The target is a cell wall hydrolase from Ralstonia pickettii.

Target sequence: MVLTTALLCMALNVYHEGRGEPTAGQVAIALTTMNRARHDSGKVCEVVMAEKQFSWTNRLVARRKDGWEIQHGAMPRDQKAWRKARVIATLALKGMLGDFTRGATHYHAKSVSPAWSKKMPRTFAYGNHVFYRHV

Starting binder sequence: MNLEILEEILEEIFSGDSPAAKRLIKALEKFRERNPDSEESRAKIRHFLTLFLIYADDEEASEKAIDWIEEQIKKLI

Modelled complex:
């Protein structure tokens, strides 16, 4: 499948990154993605597909002239979770979500301590994730 | 326009079978009927929607959240 829309790029990112997270965590992922895109829907696919930003894209996505091709292994299999991810993506892209992450652009699991997190203000924490904003 | 999109979206998530989602939509409709479309009214709708979504996975918490949202909207109309 070739991804040509911000909606599909955002929804796939929420689906894969938010698997196993509660709804608030999935919303936070969408908001973080929008903050990285500086609220420009035209930048969303670039943000999502940036090399080494989101592990689900490794070996599962290839750049093409008309978009990004995703491998069969990246296709959503849980239809209920996929439908929810598309809804959250739609709300984020239409500006219908309040940003409770306070402008977060980065996050990590509480179980890890990436070097970059030492230099960034922490803005929010929920479930097993800690969120940070770019300075 | 924004509430029509919200109704379609919530119906898709819950297959039209969520009493809490139906309560939220009805409360937001009452709010919009009594409050002119403005940046302030849109911010309140975003706040209420976001609060509902934050607690959507916990039945008890979502019920308390929608109770609180309905109470706040009654004060605003």
């Amino acid at each position: 499948m070739v991804l040509t829309t911000a909606l599909l790029c955002m929804a796939l990112n929420v689906y894969h990154e938010g698997r196993g997270e509660p709804t608030a965590g999935q919303v936070a992922i969408a908001l973080t993605t929008m903050n990285r895109a500086r609220h420009d829907s035209g930048k969303v696919c670039e943000v999502v597909m940036a090399e080494k930003q989101f592990s689900w894209t490794n070996r599962l996505v290839a750049r093409r002239k008309d978009g990004w091709e995703i491998q069969h292994g990246a296709m959503p299999r849980d239809q209920k979770a996929w439908r929810k991810a598309r809804v959250i993506a739609t709300l984020a892209l239409k500006g219908m979500l309040g940003d409770f992450t306070r402008g977060a652009t980065h996050y990590h699991a509480k179980s890890v301590s990436p070097a970059w997190s030492k230099k960034m203000p922490r803005t929010f924490a929920y479930g097993n994730h800690v969120f940070y904003r770019h300075v | 326009m924004n509430l029509e999109i919200l109704e379609e979206i919530l119906e898709e998530i819950f297959s039209g079978d969520s009493p809490a989602a139906k309560r939220l939509i009805k409360a937001l409709e009452k709010f919009r009927e009594r409050n002119p479309d403005s940046e302030e009214s849109r911010a309140k709708i975003r706040h209420f929607l976001t609060l509902f979504l934050i607690y959507a996975d916990d039945e008890e918490a979502s019920e308390k959240a929608i109770d609180w949202i309905e109470e706040q909207i009654k004060k605003l109309i």

Nothing here was measured in a laboratory: the structures and the effect of each change were all computed.

The first design made the binder replacements L6I, I9L and I54G. L6 had grazed the target's L91 and M96, I9 had rested on its V87, T90 and L91, and I54 on its A24 and F100. The design was predicted to bind more tightly than the starting binder and became the baseline. I6 settled against M96, L9 kept the same partners, and G54 only brushed A24. A better fit on the hydrophobic surface may have helped, though no single replacement could be credited.

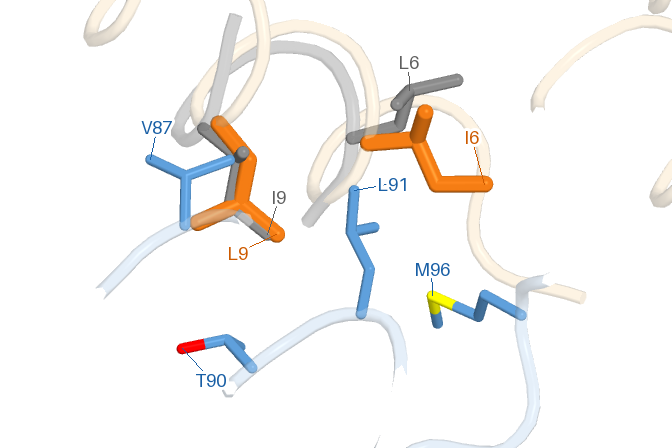
I9L and L6I beside the target's V87, T90, L91 and M96, with old side chains gray, new ones orange and target residues blue. The close-ups each come from a single predicted structure, whose polar contacts are dashed; the text follows the consensus of the predictions, so the two can differ.

Next came L9I, S15R and L49F. In the baseline, L9 lay on the target's V87, T90 and L91, S15 hydrogen-bonded to its R83, and L49 leaned on its M96. The combination was predicted to impair binding and was dropped. I9 shifted to L91 and M96, F49 moved to L91, and the binder's D57 stopped packing against the target's T23. R15 sat near the equally positive R83, so repulsion may have compounded the altered packing.

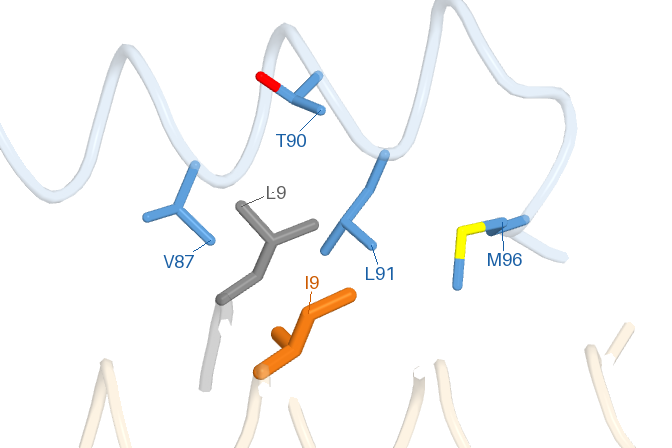
L9I with the target's V87, T90, L91 and M96.

Another design combined I6L, R46W and D57N. I6 touched the target's M96, and R46 its M96 and L97. D57 lay against the target's T23, hydrogen-bonded to its side chain and backbone, and formed a salt bridge with K84. A far weaker binder was expected, and no reliable bound structure emerged. Uncharged asparagine cannot form that salt bridge, although the bulky tryptophan could also have contributed.

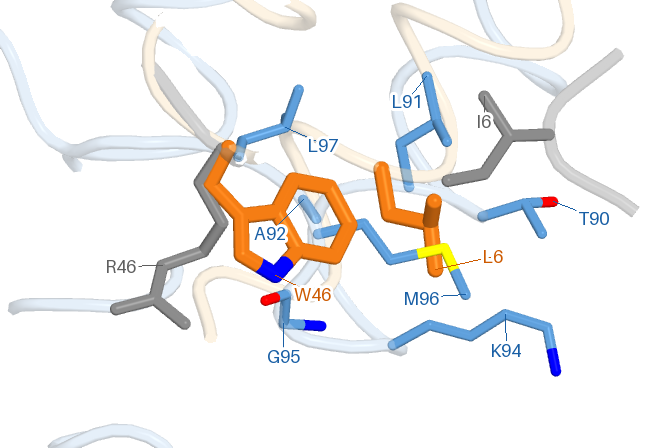
R46W and I6L laid onto the earlier pose, near the target's L91, G95, M96 and L97.

L9Y and D57E changed the leucine on the target's V87, T90 and L91 and the aspartate bonded to its T23 and K84. Together they were predicted to diminish binding sharply. Y9 kept the leucine's partners. E57 retained the salt bridge and the hydrogen bond to T23's side chain, but lost the backbone bond and the packing there. Glutamate may have been too long for this site, though the larger tyrosine was also a suspect.

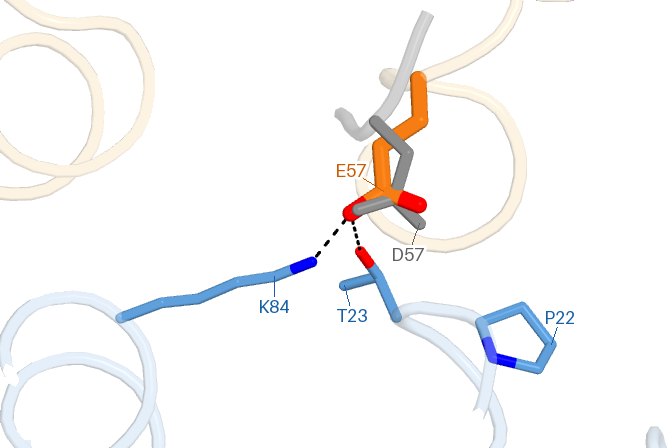
D57E with the target's P22, T23 and K84.

I6G removed the side chain that met the target's M96. This design was predicted to bind more weakly, so I6 stayed. G6 made no lasting contact, and the binder's L9 and E12 lost their packing on the target's L91 and V87, respectively. New contacts elsewhere, including the binder's M1 on M96, did not compensate. Glycine probably both removed useful hydrophobic surface and loosened the first helix.

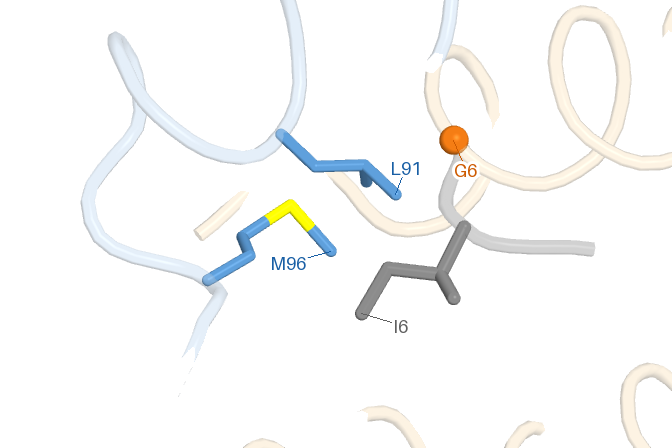
I6G near the target's L91 and M96.

G54S added a small polar side chain where glycine had skimmed the target's A24. Predicted binding was essentially unchanged, and the baseline stood. S54 did fit against A24, but its hydroxyl found no hydrogen bond on the target, which may have offset the extra contact.

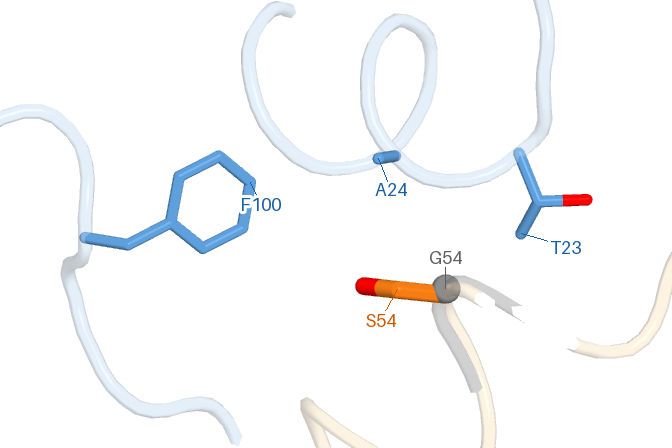
G54S with the target's T23, A24 and F100.

S18D, L24F and L51I altered binder residues that had no persistent contact with the target. The set was predicted to impair binding and was not kept. The new residues also stayed clear of the target, while the binder's L49 gained contact with the target's L97. The contacts did not explain the loss; a change in the binder's own packing was one possibility.

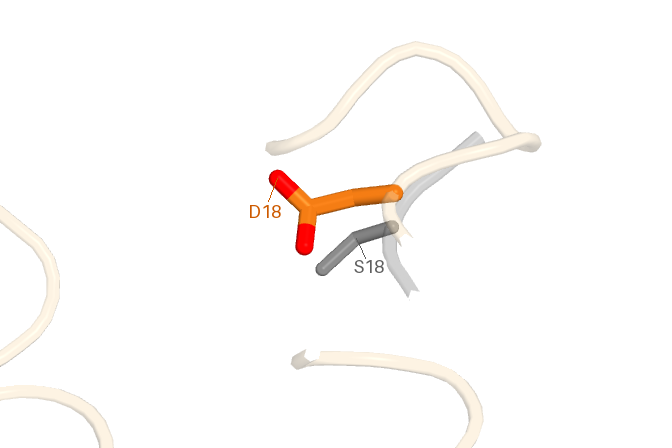
S18D, with the old binder laid onto the new pose and no target residue close enough to draw.

D57Q replaced only the aspartate that gripped the target's T23 and K84. It was predicted to bind far more weakly, and the complex could not be modelled with confidence. Glutamine is both longer and uncharged. Alongside the asparagine and glutamate designs, this suggested that the site needed a short reach and a negative charge together.

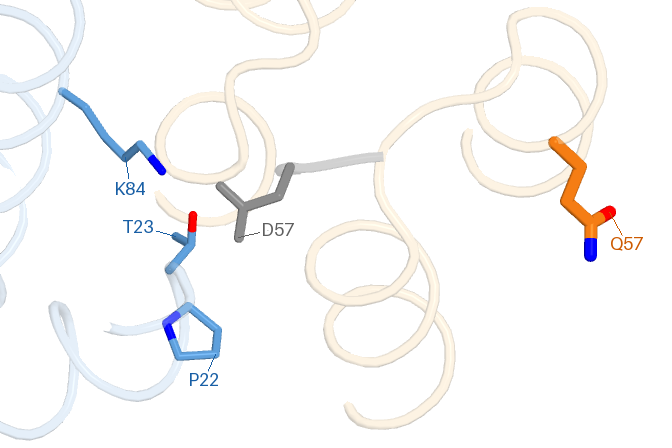
D57Q laid onto the earlier pose, by the target's P22, T23 and K84.

The following design carried I6L, R46K and L53A. I6 and R46 both touched the target's M96, R46 also reached L97, and L53 lightly brushed the target's T23, L91 and L97. These replacements were predicted to diminish binding greatly, leaving no trustworthy structure. Even mild substitutions can reshape a hydrophobic contact, and alanine may have left a cavity, but their effects could not be separated.

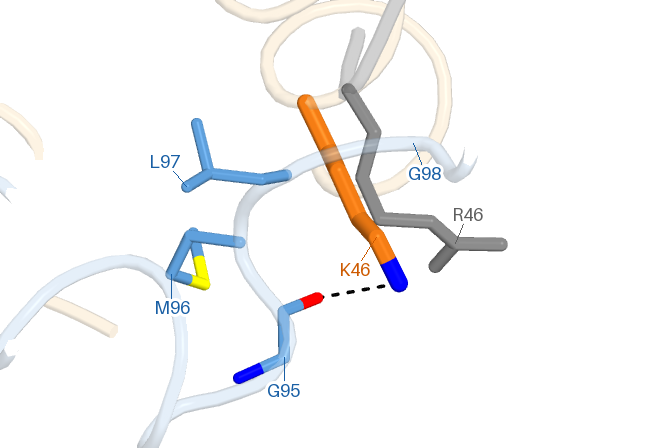
R46K beside the target's G95, M96, L97 and G98.

R46Q exchanged the arginine lying along the target's M96 and L97 for a shorter, neutral residue. The result was expected to be a weaker binder, and R46 was retained. Q46 kept both partners and even added a hydrogen bond to the backbone of the target's G95, so the contacts did not account for the decline. Arginine's length and broad, charged tip may have suited this loop better.

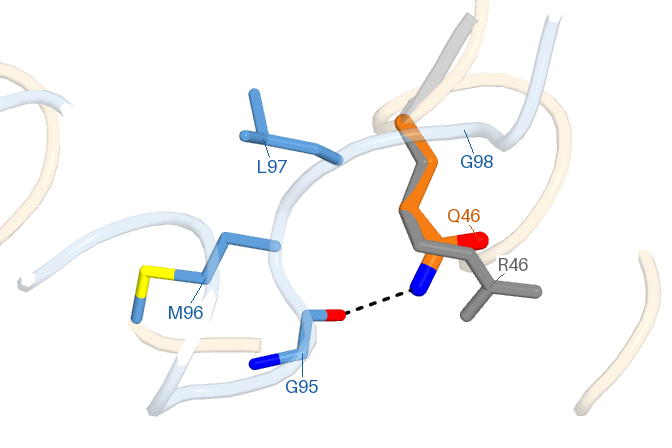
R46Q with the target's G95, M96, L97 and G98.

I6T, L9F and L49N were then applied together. I6 and L49 both met the target's M96, while L9 covered its V87, T90 and L91. Binding was predicted to be severely impaired, and no dependable arrangement of the proteins was found. Polar threonine and asparagine probably made poor partners for methionine, and the phenylalanine ring may have crowded the neighboring surface.

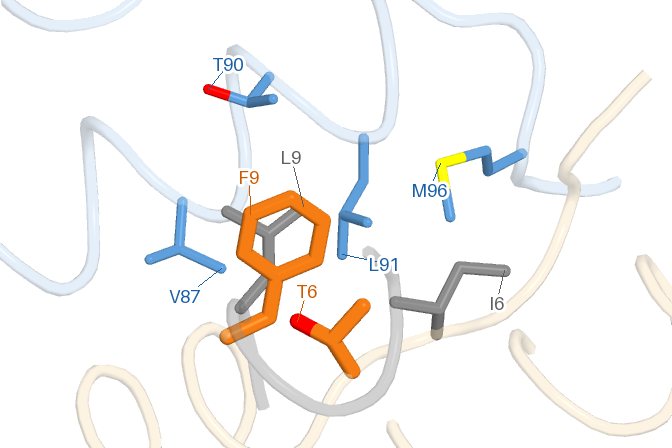
L9F and I6T near the target's V87, T90, L91 and M96.

I6M and D57W replaced the isoleucine on the target's M96 and the aspartate at its T23 and K84. This pair was expected to give a much weaker binder, again without a credible bound structure. Tryptophan offers neither the charge nor the compact shape of aspartate, making it the likelier cause, although I6M was not tested alone.

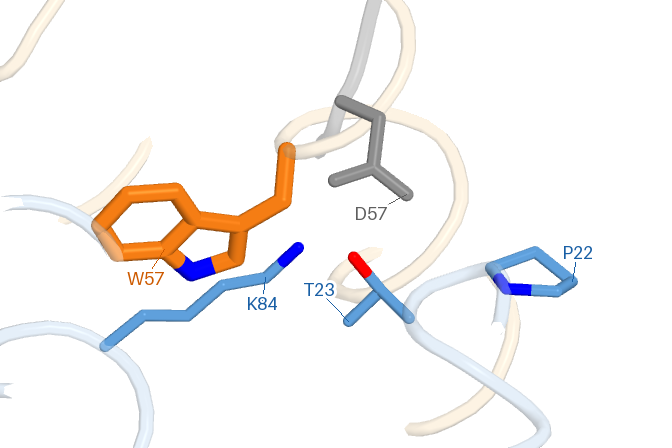
D57W by the target's P22, T23 and K84.

G54A added a methyl group to the glycine at the edge of the target's A24. It was predicted to boost binding and was adopted into the baseline. A54 only grazed the target's A24 and Y126, but the nearby D57 gained packing against the target's P22. Alanine favors helices more than glycine or serine does, so it may have steadied the binder's third helix just ahead of D57.

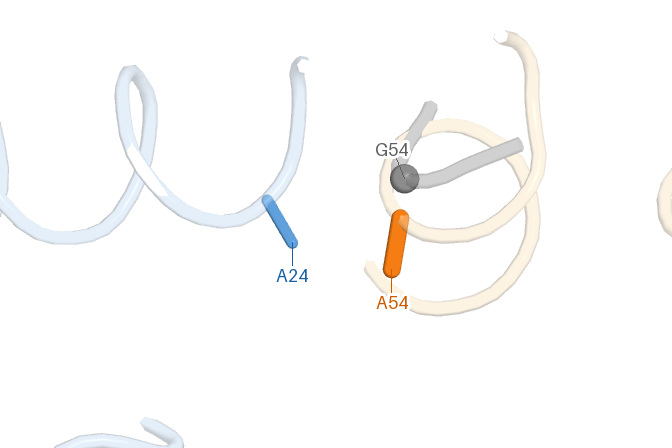
G54A next to the target's A24.

I13M and Y55A followed. I13 had rested on the target's V87, whereas Y55 had no stable contact with the target. The design was predicted to improve binding, and both replacements joined the baseline. M13 kept V87 and also reached the target's K84, while A55 remained out of contact. Flexible methionine plausibly lay along the hydrocarbon part of the lysine, though the gain could not be assigned to it alone.

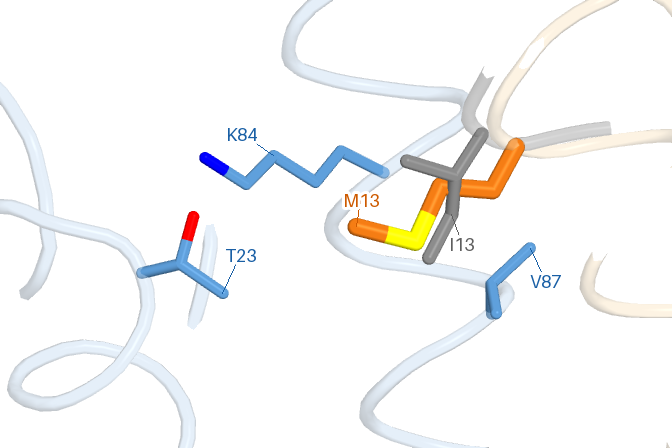
I13M with the target's T23, K84 and V87.

P19K and A43S changed positions in the binder's second and third helices, neither in sustained contact with the target. The design was predicted to bind much more weakly than the new baseline, and its placement on the target was uncertain. Contacts offered no explanation. Proline often suits the start of a helix and alanine its middle, so the binder's fold may have suffered.

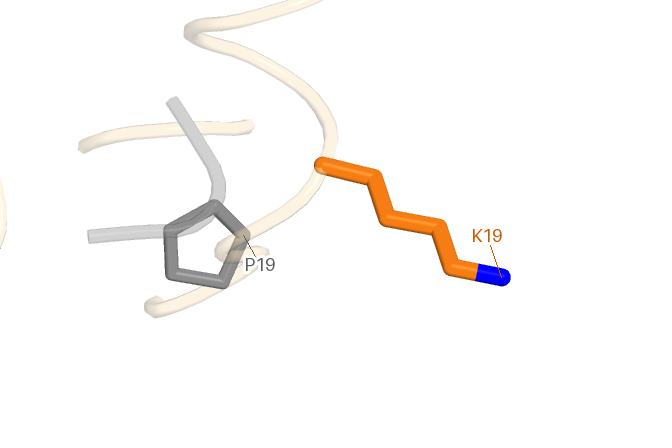
P19K, with no target residue near enough to draw.

S15G trimmed a loop serine that by now only grazed the target's R83. It had no appreciable effect on predicted binding and was not carried forward. G15 made no lasting contact, suggesting that the serine contributed little in this baseline.

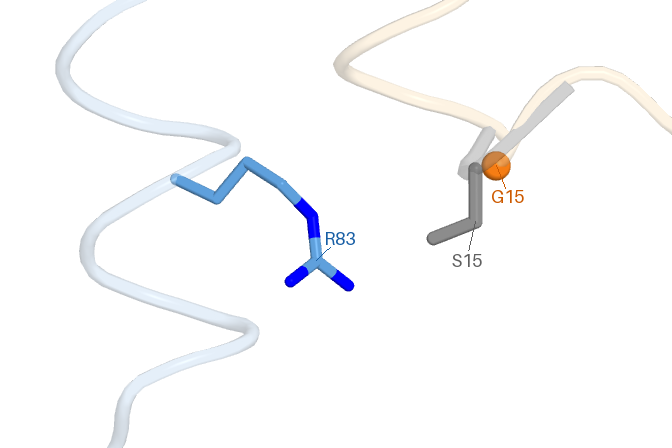
S15G near the target's R83.

E12N and D57R replaced acidic binder residues. E12 lay against the target's R83 and V87, hydrogen-bonded through its backbone to R83, and formed a salt bridge with R86. D57 engaged the target's P22, T23 and K84. A far weaker binder was expected. The binder took up a different position, in which neither new residue held on to the target. Losing the salt bridges and bringing a positive charge toward K84 probably disfavored the original arrangement.

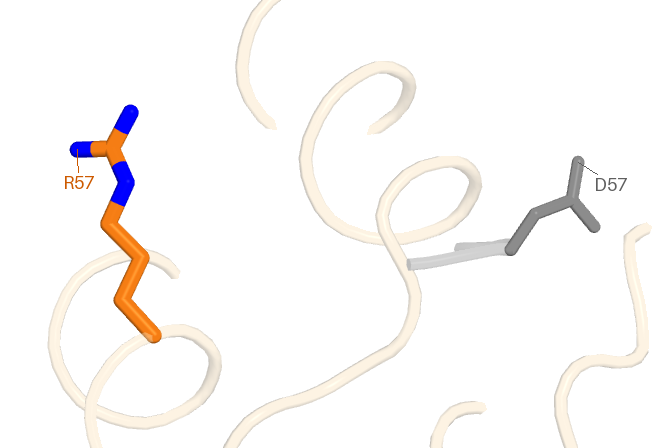
D57R, with the old binder laid onto the new pose and no target residue close enough to draw.

Another design introduced I5L, F48W and I73V. I5 sat against the target's K94 and M96, while F48 and I73 made no steady contact. It was predicted to bind about as well as the baseline, which was kept. L5 preserved the same partners, and W48 and V73 stayed off the interface. These exchanges among hydrophobic residues appeared to be tolerated.

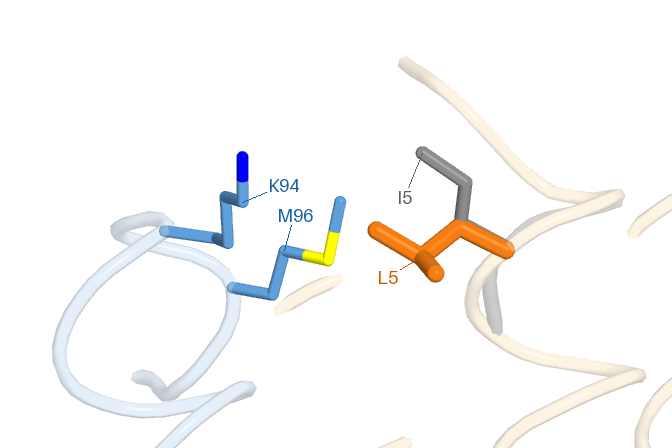
I5L by the target's K94 and M96, with the old binder laid onto the new pose.

I5L was also paired with A54G. I5 touched the target's K94 and M96, and A54 now rested against its A24. Predicted binding hardly moved, so the baseline remained. L5 kept its partners, and G54 only brushed the target's A24 and Y126. Alanine's earlier advantage may therefore have depended on the surrounding sequence, or L5 may have masked its loss.

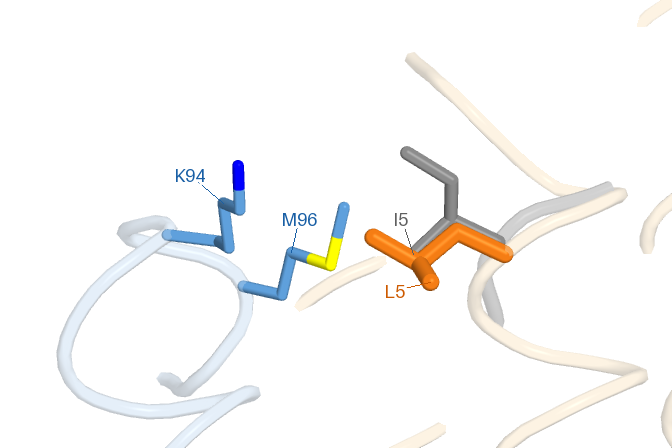
I5L with the target's K94 and M96.

The best design overall differed from the start by L6I, I9L, I13M, I54A and Y55A. It was predicted to bind far more tightly than the starting binder, with a confidently modelled interface.

Final binder sequence: MNLEIIEELLEEMFSGDSPAAKRLIKALEKFRERNPDSEESRAKIRHFLTLFLAAADDEEASEKAIDWIEEQIKKLI

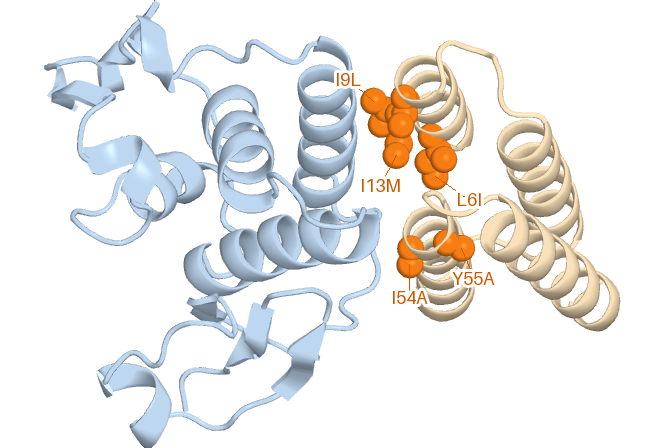
The whole final complex, with the target pale blue, the binder pale orange and side chains that differ from the start as orange spheres.

For this target, the predictions favor aliphatic side chains over the patch formed by its V87, T90, L91 and M96: isoleucine or leucine at binder position 5, isoleucine at 6, and leucine at 9 and 49. Methionine at 13 extends that coverage to the target's K84. Along the target's loop, they favor arginine at 46 against M96 and L97, supported by the binder's T50, which was never varied and which hydrogen-bonds to the G98 backbone and rests on F100. A small residue, preferably alanine, suits position 54 opposite the target's A24.

The clearest preference is for aspartate at 57, bonded to the target's T23 and K84, since every design that replaced it was predicted to bind far more weakly. The binder's E12 supplies another negative charge, paired with the target's R86. The predictions argue against glycine at 6 and glutamine at 46 and, less directly, against aromatic or polar residues on the hydrophobic patch and positive charges facing the target's R83 or K84. They also favor caution away from the interface, including at the binder's P19 and A43, because residues that do not touch the target may still hold the binding helices in place.